# Side-chain replacements in a minibinder for Immunity protein 53

The starting design is a helical, 75-residue minibinder that lies across strands and loops of Immunity protein 53 from Gammaproteobacteria. All structures and binding effects here are computed, not measured, and may be mistaken.

Target: MNDDLITQLQNWYKSKCNGLWEHEYGLDISTLDNPGWKVHINGEKGKEELNLTVNNNNDDWLNIITNDIEFKGYGSPQNLNTILNYAIKWLNKPRQKI

Starting design: GLLLKALAAGVDFSSYSDVRNFINEYVNLANKVESLEDRLEMLKALRAFLKDKGKNSDRVDIQIEQAEQDLAKQQ

Folding the sequences together gives this model.
């Protein structure tokens, strides 16, 4: 079965809710005045770092800024799907010990 | 300083398109600077300039955050 991006995020959020976690953590999607998107996820731990900068032009830019507990994605108006795909990749990829 | 003034000199600051193009051009030049400390200085100067003009700085704030993270990893 193929789940779309919204369903995957919904399932992730539901899986995290336990009566305590959701009081401090979650997912925020908002717009930027410049214009663009901001996607913020916190409340995870041990995720593989995913950092990316794309700066092609006013209509095609993207910044993914992560650490092991937090995802921040930003991008031009056309890039919401792209940001959400990176967010799901980050949520699904624990840091591998080498 | 001088680069910022030069790029701002033809900009119609009542035009969203002109301001957006100005910001993007400046950010592109800043991203070509190899020194992260110098890049941060350039980006912070743009942020201060935009604040003085009453213009949104989200794009620049994001670039500053990225550069600060990158600088911290060098240390």
């Amino acid at each position: 079965m193929n789940d779309d991006l919204i369903t995957q995020l919904q399932n992730w959020y539901k899986s995290k809710c336990n009566g305590l976690w959701e009081h401090e953590y979650g997912l925020d999607i908002s717009t930027l005045d410049n214009p663009g998107w901001k996607v913020h996820i916190n409340g995870e731990k041990g995720k593989e770092e995913l950092n990316l900068t794309v700066n092609n032009n006013n209509d095609d830019w993207l910044n993914i800024i992560t650490n092991d507990i937090e995802f921040k994605g930003y991008g031009s108006p056309q890039n919401l799907n792209t940001i959400l795909n990176y967010a799901i990749k980050w949520l699904n990829k624990p840091r591998q010990k080498i | 300083g001088l680069l910022l003034k030069a790029l701002a000199a033809g900009v119609d600051f009542s035009s969203y398109s002109d301001v957006r193009n100005f910001i993007n051009e400046y950010v592109n030049l800043a991203n070509k600077v190899e020194s992260l400390e110098d890049r941060l200085e350039m980006l912070k100067a743009l942020r201060a300039f935009l604040k003085d003009k009453g213009k949104n700085s989200d794009r620049v704030d994001i670039q500053i955050e990225q550069a600060e993270q990158d600088l911290a990893k060098q240390q």

Binder helix 4 runs along the strands, meeting target Trp61, Asn63, Ile65 and Tyr74. Helix 2 faces a polar patch made of target Asn55, Asn58 and Asp59. Each step modifies the reference, meaning the best design so far, and is compared with it.

## Helices 2 and 4 across the target face

Step 1 combines N24K, V27S, N56Y and I62F. Binder Asn24 rests against target Asn58, Val27 grazes target Asn55, Asn56 meets target Asp33, and Ile62 sits on target Trp61, Asn63 and Tyr74. With these replacements, the binder is predicted to rank far below the reference. No reliable pose emerges to explain the loss, and the set is dropped.

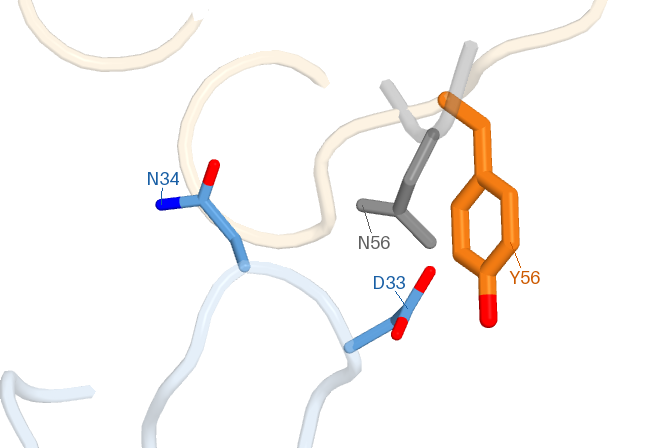
N56Y overlaid on the reference pose near target Asp33 and Asn34, with the old side chain gray, the new one orange and target residues blue. The close-ups each come from a single predicted structure, whose polar contacts are dashed; the text goes by what most predictions agree on, which may be fewer bonds.

Step 2 makes E65W. Binder Glu65 lies against target Ile65, forms a salt bridge with target Lys72 and hydrogen-bonds to target Tyr74. According to the structural model, E65W sharply decreases binding, so glutamate stays. The variant's placement is uncertain, but a bulky, neutral indole cannot replace the charge pair, which probably contributes.

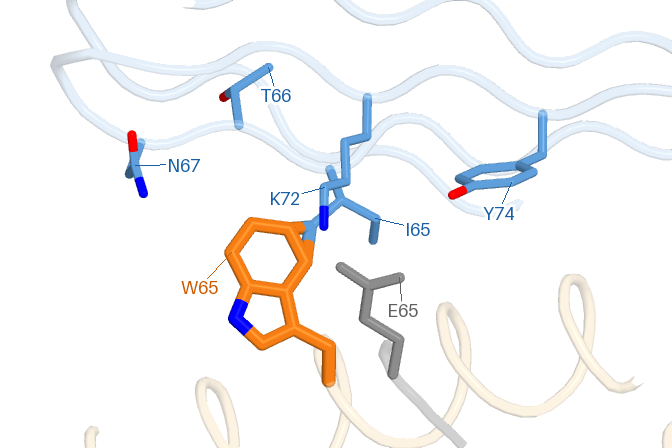
E65W beside target Ile65, Lys72 and Tyr74.

Step 3 makes Q69H, where binder Gln69 hydrogen-bonds to the backbone of target Thr66. The variant is predicted to engage the target more strongly than the reference, and takes its place. His69 keeps that bond and adds packing against target Asn51 and Ile65, while binder Gln66 and Asp70 gain hydrogen bonds to target Asn51. The ring seems to add contact surface without sacrificing polar pairing.

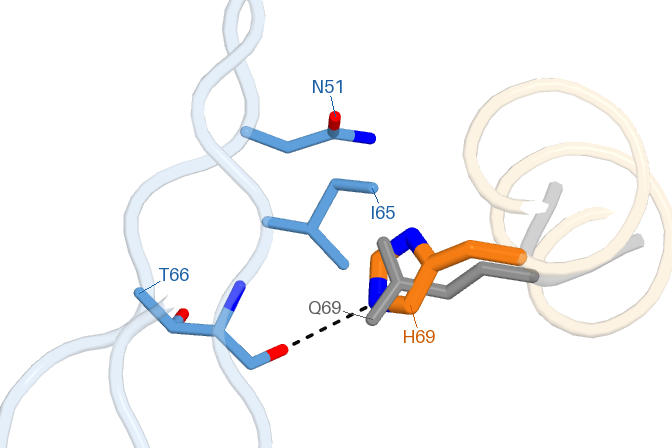
Q69H with target Asn51, Ile65 and Thr66.

Step 4 combines R59F, I62F, Q63Y and H69R. Binder Arg59, Gln63 and His69 hydrogen-bond to target Asn55, Asn63 and Thr66 respectively, and Ile62 covers target Trp61 and Tyr74. With this set, predicted binding ranks far below the reference, which stands. The model finds no dependable pose; several new aromatic rings on one helix face may be too crowded.

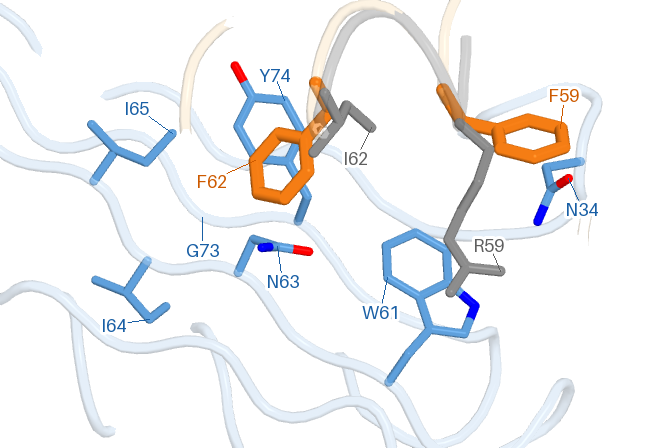
I62F and R59F overlaid on the reference pose near target Asn34, Trp61 and Tyr74.

Step 5 makes D70E, lengthening the binder aspartate that hydrogen-bonds to target Asn51. In the model, the replacement decreases binding, and it is not kept. Glu70 only brushes target Thr53, and binder Gln66 also loses its bond to target Asn51. Since the charge is unchanged, reach is the likely issue.

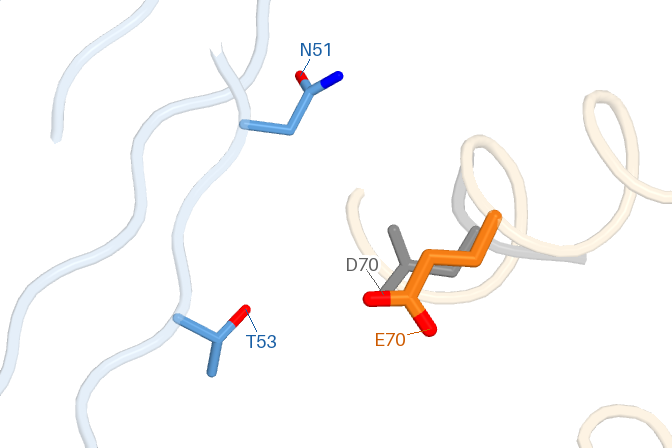
D70E beside target Asn51 and Thr53.

## The Asn58 loop and neighbouring target strands

Step 6 makes N24Q, lengthening the binder asparagine that leans on target Asn58. This variant is expected to engage the target more strongly, and becomes the reference. Gln24 reaches both Asn57 and Asn58 of the target. Hydrogen bonds also appear from binder Arg59 and the Arg20 backbone to target Asn58, and from binder Asn56 to target Asp33. The extra methylene may help helix 2 settle against the loop.

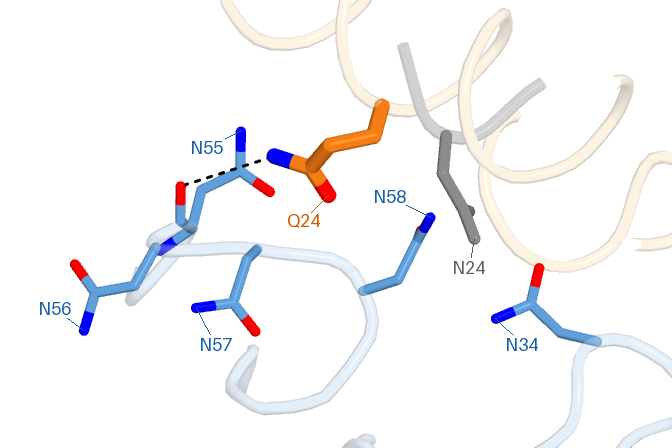
N24Q near target Asn55, Asn57 and Asn58.

Step 7 combines R59K, I62V, Q66M and H69D. Binder Arg59 and Ile62 both contact target Trp61, Gln66 hydrogen-bonds to target Asn51, Thr53 and Asn63, and His69 holds the backbone of target Thr66. With these changes, the binder is expected to rank far below the reference, so they are discarded. The pose is unresolved, though methionine's lack of an amide is one plausible cost.

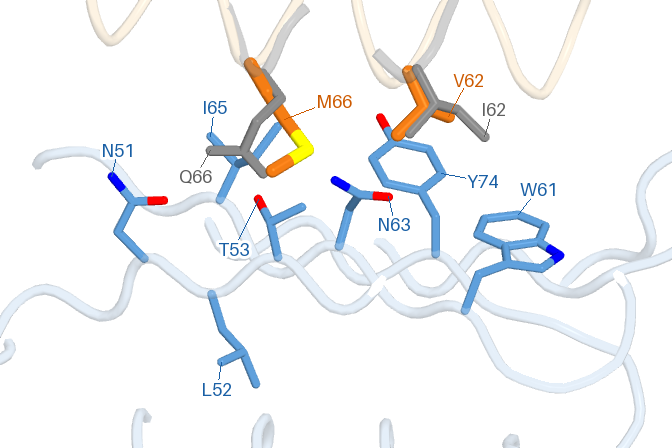
Q66M and I62V overlaid on the reference pose near target Asn51, Thr53, Trp61 and Asn63.

Step 8 combines Q24N, N31K, I62F and Q66L. Binder Gln24 meets target Asn57 and Asn58, Asn31 skims target Asn55, and Ile62 and Gln66 share target Asn63. According to the model, the set greatly decreases binding, and the reference stays. No trustworthy pose remains. Undoing N24Q and removing the amide of binder Gln66 could both contribute.

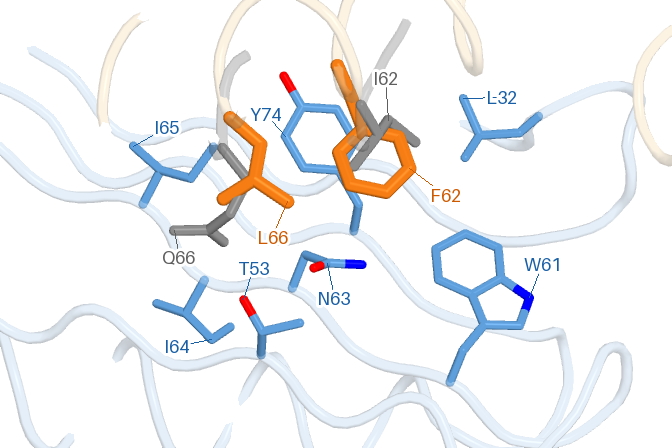
I62F and Q66L with target Thr53, Trp61, Asn63 and Tyr74.

Step 9 combines R59P, I62K, E65R and K73V. Binder Arg59 and Ile62 lie on target Trp61, while binder Glu65 and Lys73 form salt bridges with target Lys72 and Glu49. The variant is predicted to engage far less strongly than the reference and is dropped. It cannot be placed reliably, but proline may disturb helix 4, and the new arginine may repel target Lys72.

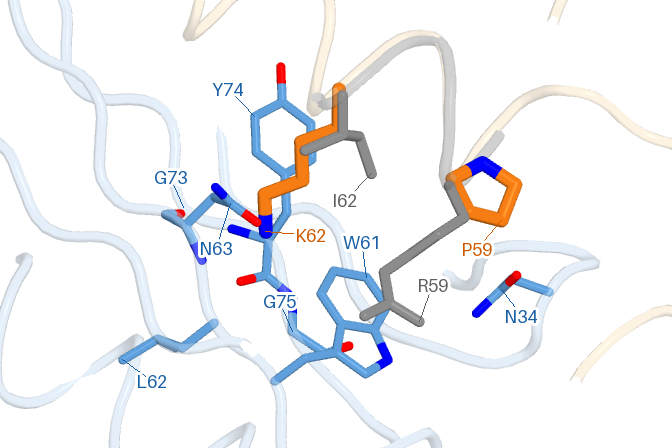
R59P and I62K overlaid on the reference pose near target Asn34, Trp61 and Tyr74.

Step 10 combines Q24N, N56Q, R59F and Q63M. Binder Gln24 touches target Asn57 and Asn58. Binder Asn56 hydrogen-bonds to target Asp33, Arg59 to target Asn55 and Asn58, and Gln63 to target Asn63. With these replacements, computed binding ranks far below the reference, and none is kept. Binder Phe59 and Met63 rest on target Trp61, but Asn24 makes only glancing contact, Gln56 has no stable partner, and Arg20, Asn21 and Asp58 lose hydrogen bonds. Nonpolar packing apparently cannot make up for the polar network.

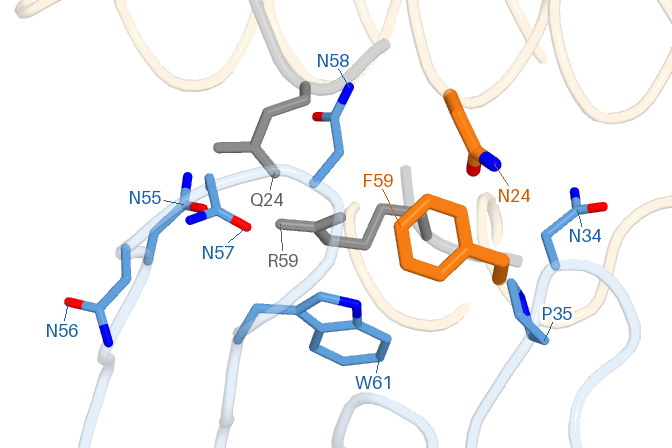
R59F and Q24N near target Asn34, Asn55, Asn58 and Trp61.

## Around target Asn51 and Asn55

Step 11 combines N28S, R59V, Q66D and D70F. Binder Asn28 and Arg59 hydrogen-bond to target Asn55, and binder Gln66 and Asp70 to target Asn51. The model predicts a steep decrease in binding, leaving the reference in place. There is no convincing pose; the shorter or nonpolar side chains may leave both asparagines without partners.

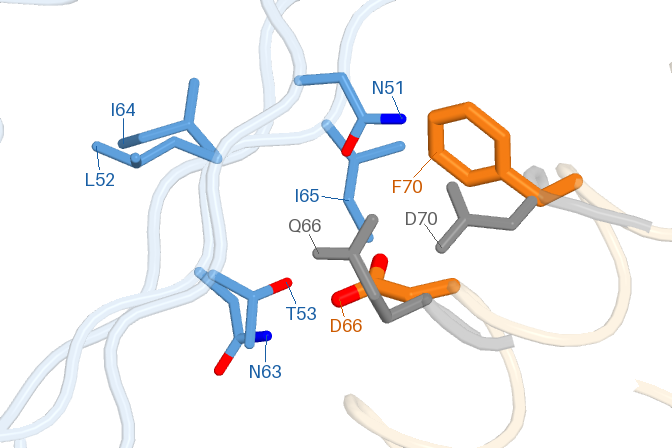
Q66D and D70F overlaid on the reference pose near target Asn51, Thr53 and Asn63.

Step 12 makes Q66F, at the binder glutamine linking target Asn51, Thr53 and Asn63. The variant is computed to engage far less strongly than the reference and is set aside. Phe66 lies against target Asn63, Ile64, Ile65 and Tyr74, but the glutamine's hydrogen bonds vanish, as do those of binder His69 and Asp70. Polar pairing seems to matter more here than added packing.

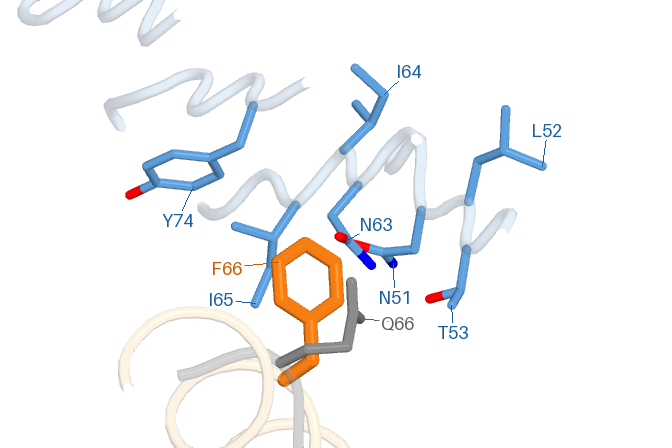
Q66F among target Asn51, Thr53, Asn63, Ile65 and Tyr74.

Step 13 makes N28E, where binder Asn28 hydrogen-bonds to target Asn55. With N28E, the binder is predicted to rank alongside the reference, which is retained. Glu28 merely grazes target Asn55 and Asn56, suggesting that this particular bond contributes little.

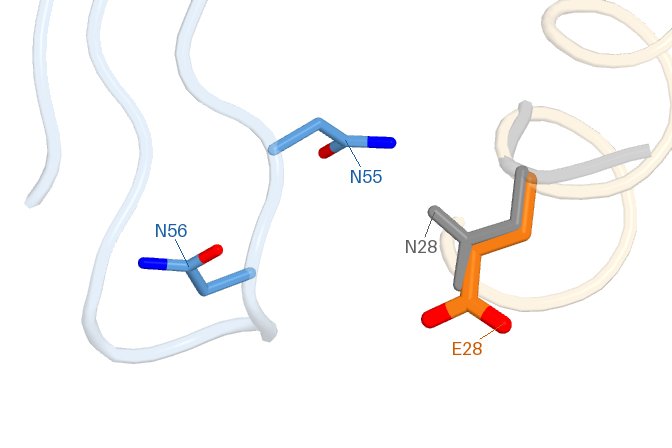
N28E beside target Asn55 and Asn56.

## Target Asn55, Asn63 and the aromatic patch

Step 14 combines V27I, N31Q, F49E and Q63E. Binder Val27 and Asn31 lightly touch target Asn55, Phe49 on helix 3 has no lasting target contact, and Gln63 hydrogen-bonds to target Asn63. According to the model, the set increases binding, and all four replacements enter the reference. Gln31 now presses against target Asn55 and hydrogen-bonds to it. Binder Ile27, Glu49 and Glu63 behave much like their predecessors, while Arg59 loses its bond to target Asn58. The longer reach of Gln31 is a possible explanation, but no variant isolates it.

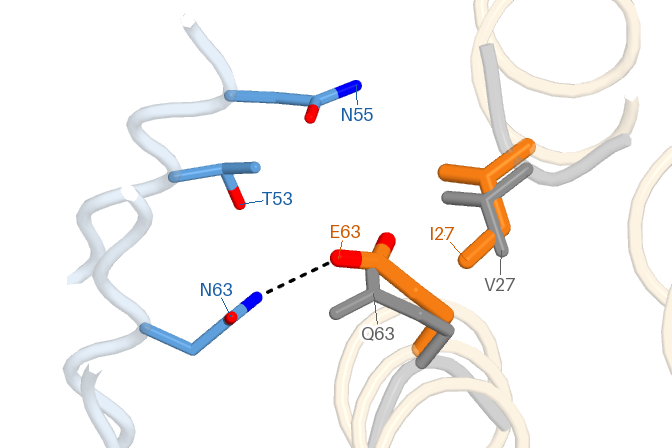
Q63E and V27I with target Thr53, Asn55 and Asn63.

Step 15 combines R59E, I62K, E65I and D70A. Binder Arg59 and Ile62 contact target Trp61, Glu65 pairs with target Lys72, and Asp70 bonds to target Asn51. The variant is expected to engage far less strongly than the reference and is discarded. Its pose is uncertain; lost polar partners and a charge on the aromatic patch could each hurt.

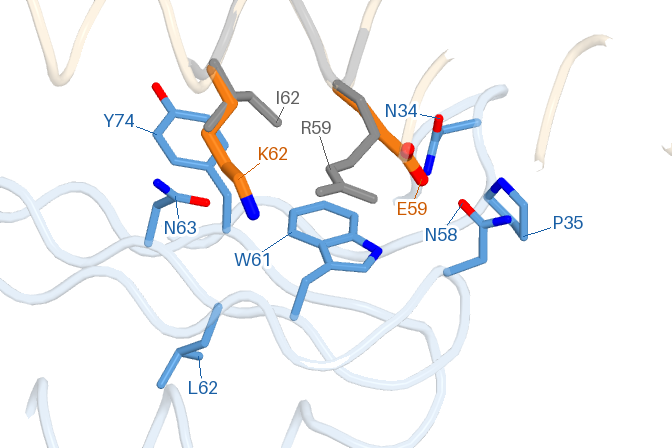
I62K and R59E overlaid on the reference pose near target Asn58, Trp61 and Tyr74.

Step 16 makes I62F alone, where binder Ile62 nestles against target Trp61, Asn63 and Tyr74. With I62F, predicted binding ranks far below the reference, so isoleucine stays. Phe62 keeps both aromatic partners but trades target Asn63 for Leu32. Binder His69 gains a hydrogen bond to target Asn51, yet binder Arg20 and Asp58 lose hydrogen bonds, and Glu65 loses its packing on target Tyr74. The larger ring probably shifts the binder's seating, and may also have contributed in steps 1, 4 and 8.

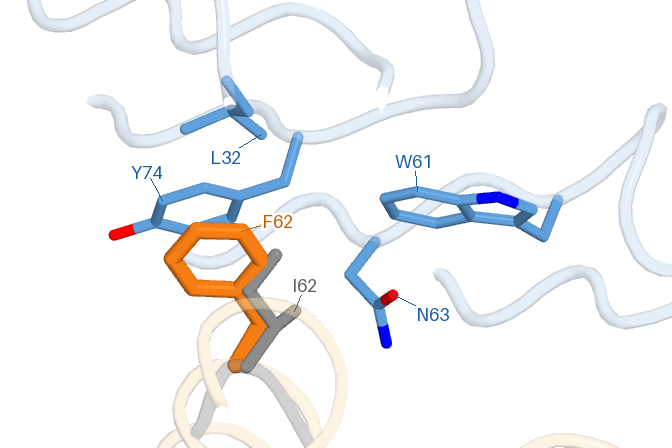
I62F with target Leu32, Trp61, Asn63 and Tyr74.

## The whole interface

The best design is that of step 14, carrying N24Q, V27I, N31Q, F49E, Q63E and Q69H. It is predicted to bind far better than the start, with a confidently modelled interface.

Final design: GLLLKALAAGVDFSSYSDVRNFIQEYINLAQKVESLEDRLEMLKALRAELKDKGKNSDRVDIEIEQAEHDLAKQQ

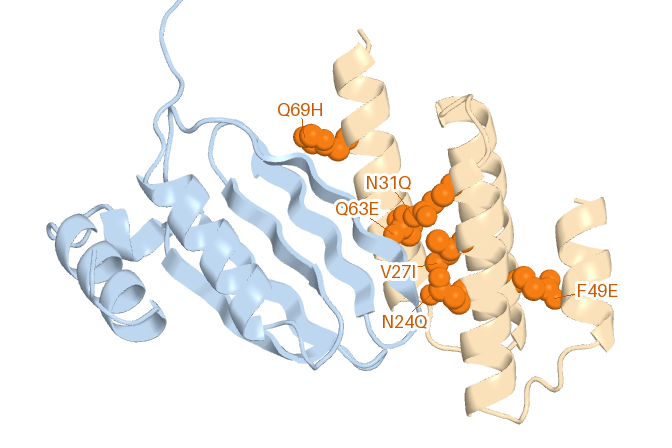
The final complex, with the target pale blue, the binder pale orange and side chains that differ from the start as orange spheres.

The predictions favor a compact hydrophobic contact surrounded by polar side chains of suitable length. On binder helix 4, that means Ile62 against target Trp61 and Tyr74, Glu65 paired with target Lys72, and Gln66 linking target Asn51, Thr53 and Asn63. Farther along the helix, histidine is preferred to glutamine at 69, and aspartate to glutamate at 70. Binder Arg59 seems worth keeping, although it is never replaced alone.

On helix 2, the predictions favor glutamine at 24, and possibly at 31, to reach the target's asparagines. Binder Arg20 supplies a salt bridge to target Asp59 but is untested, and position 28 tolerates glutamate. The predictions argue against large aromatic rings at binder positions 62, 65 and 66, and against trading hydrogen bonds for nonpolar bulk.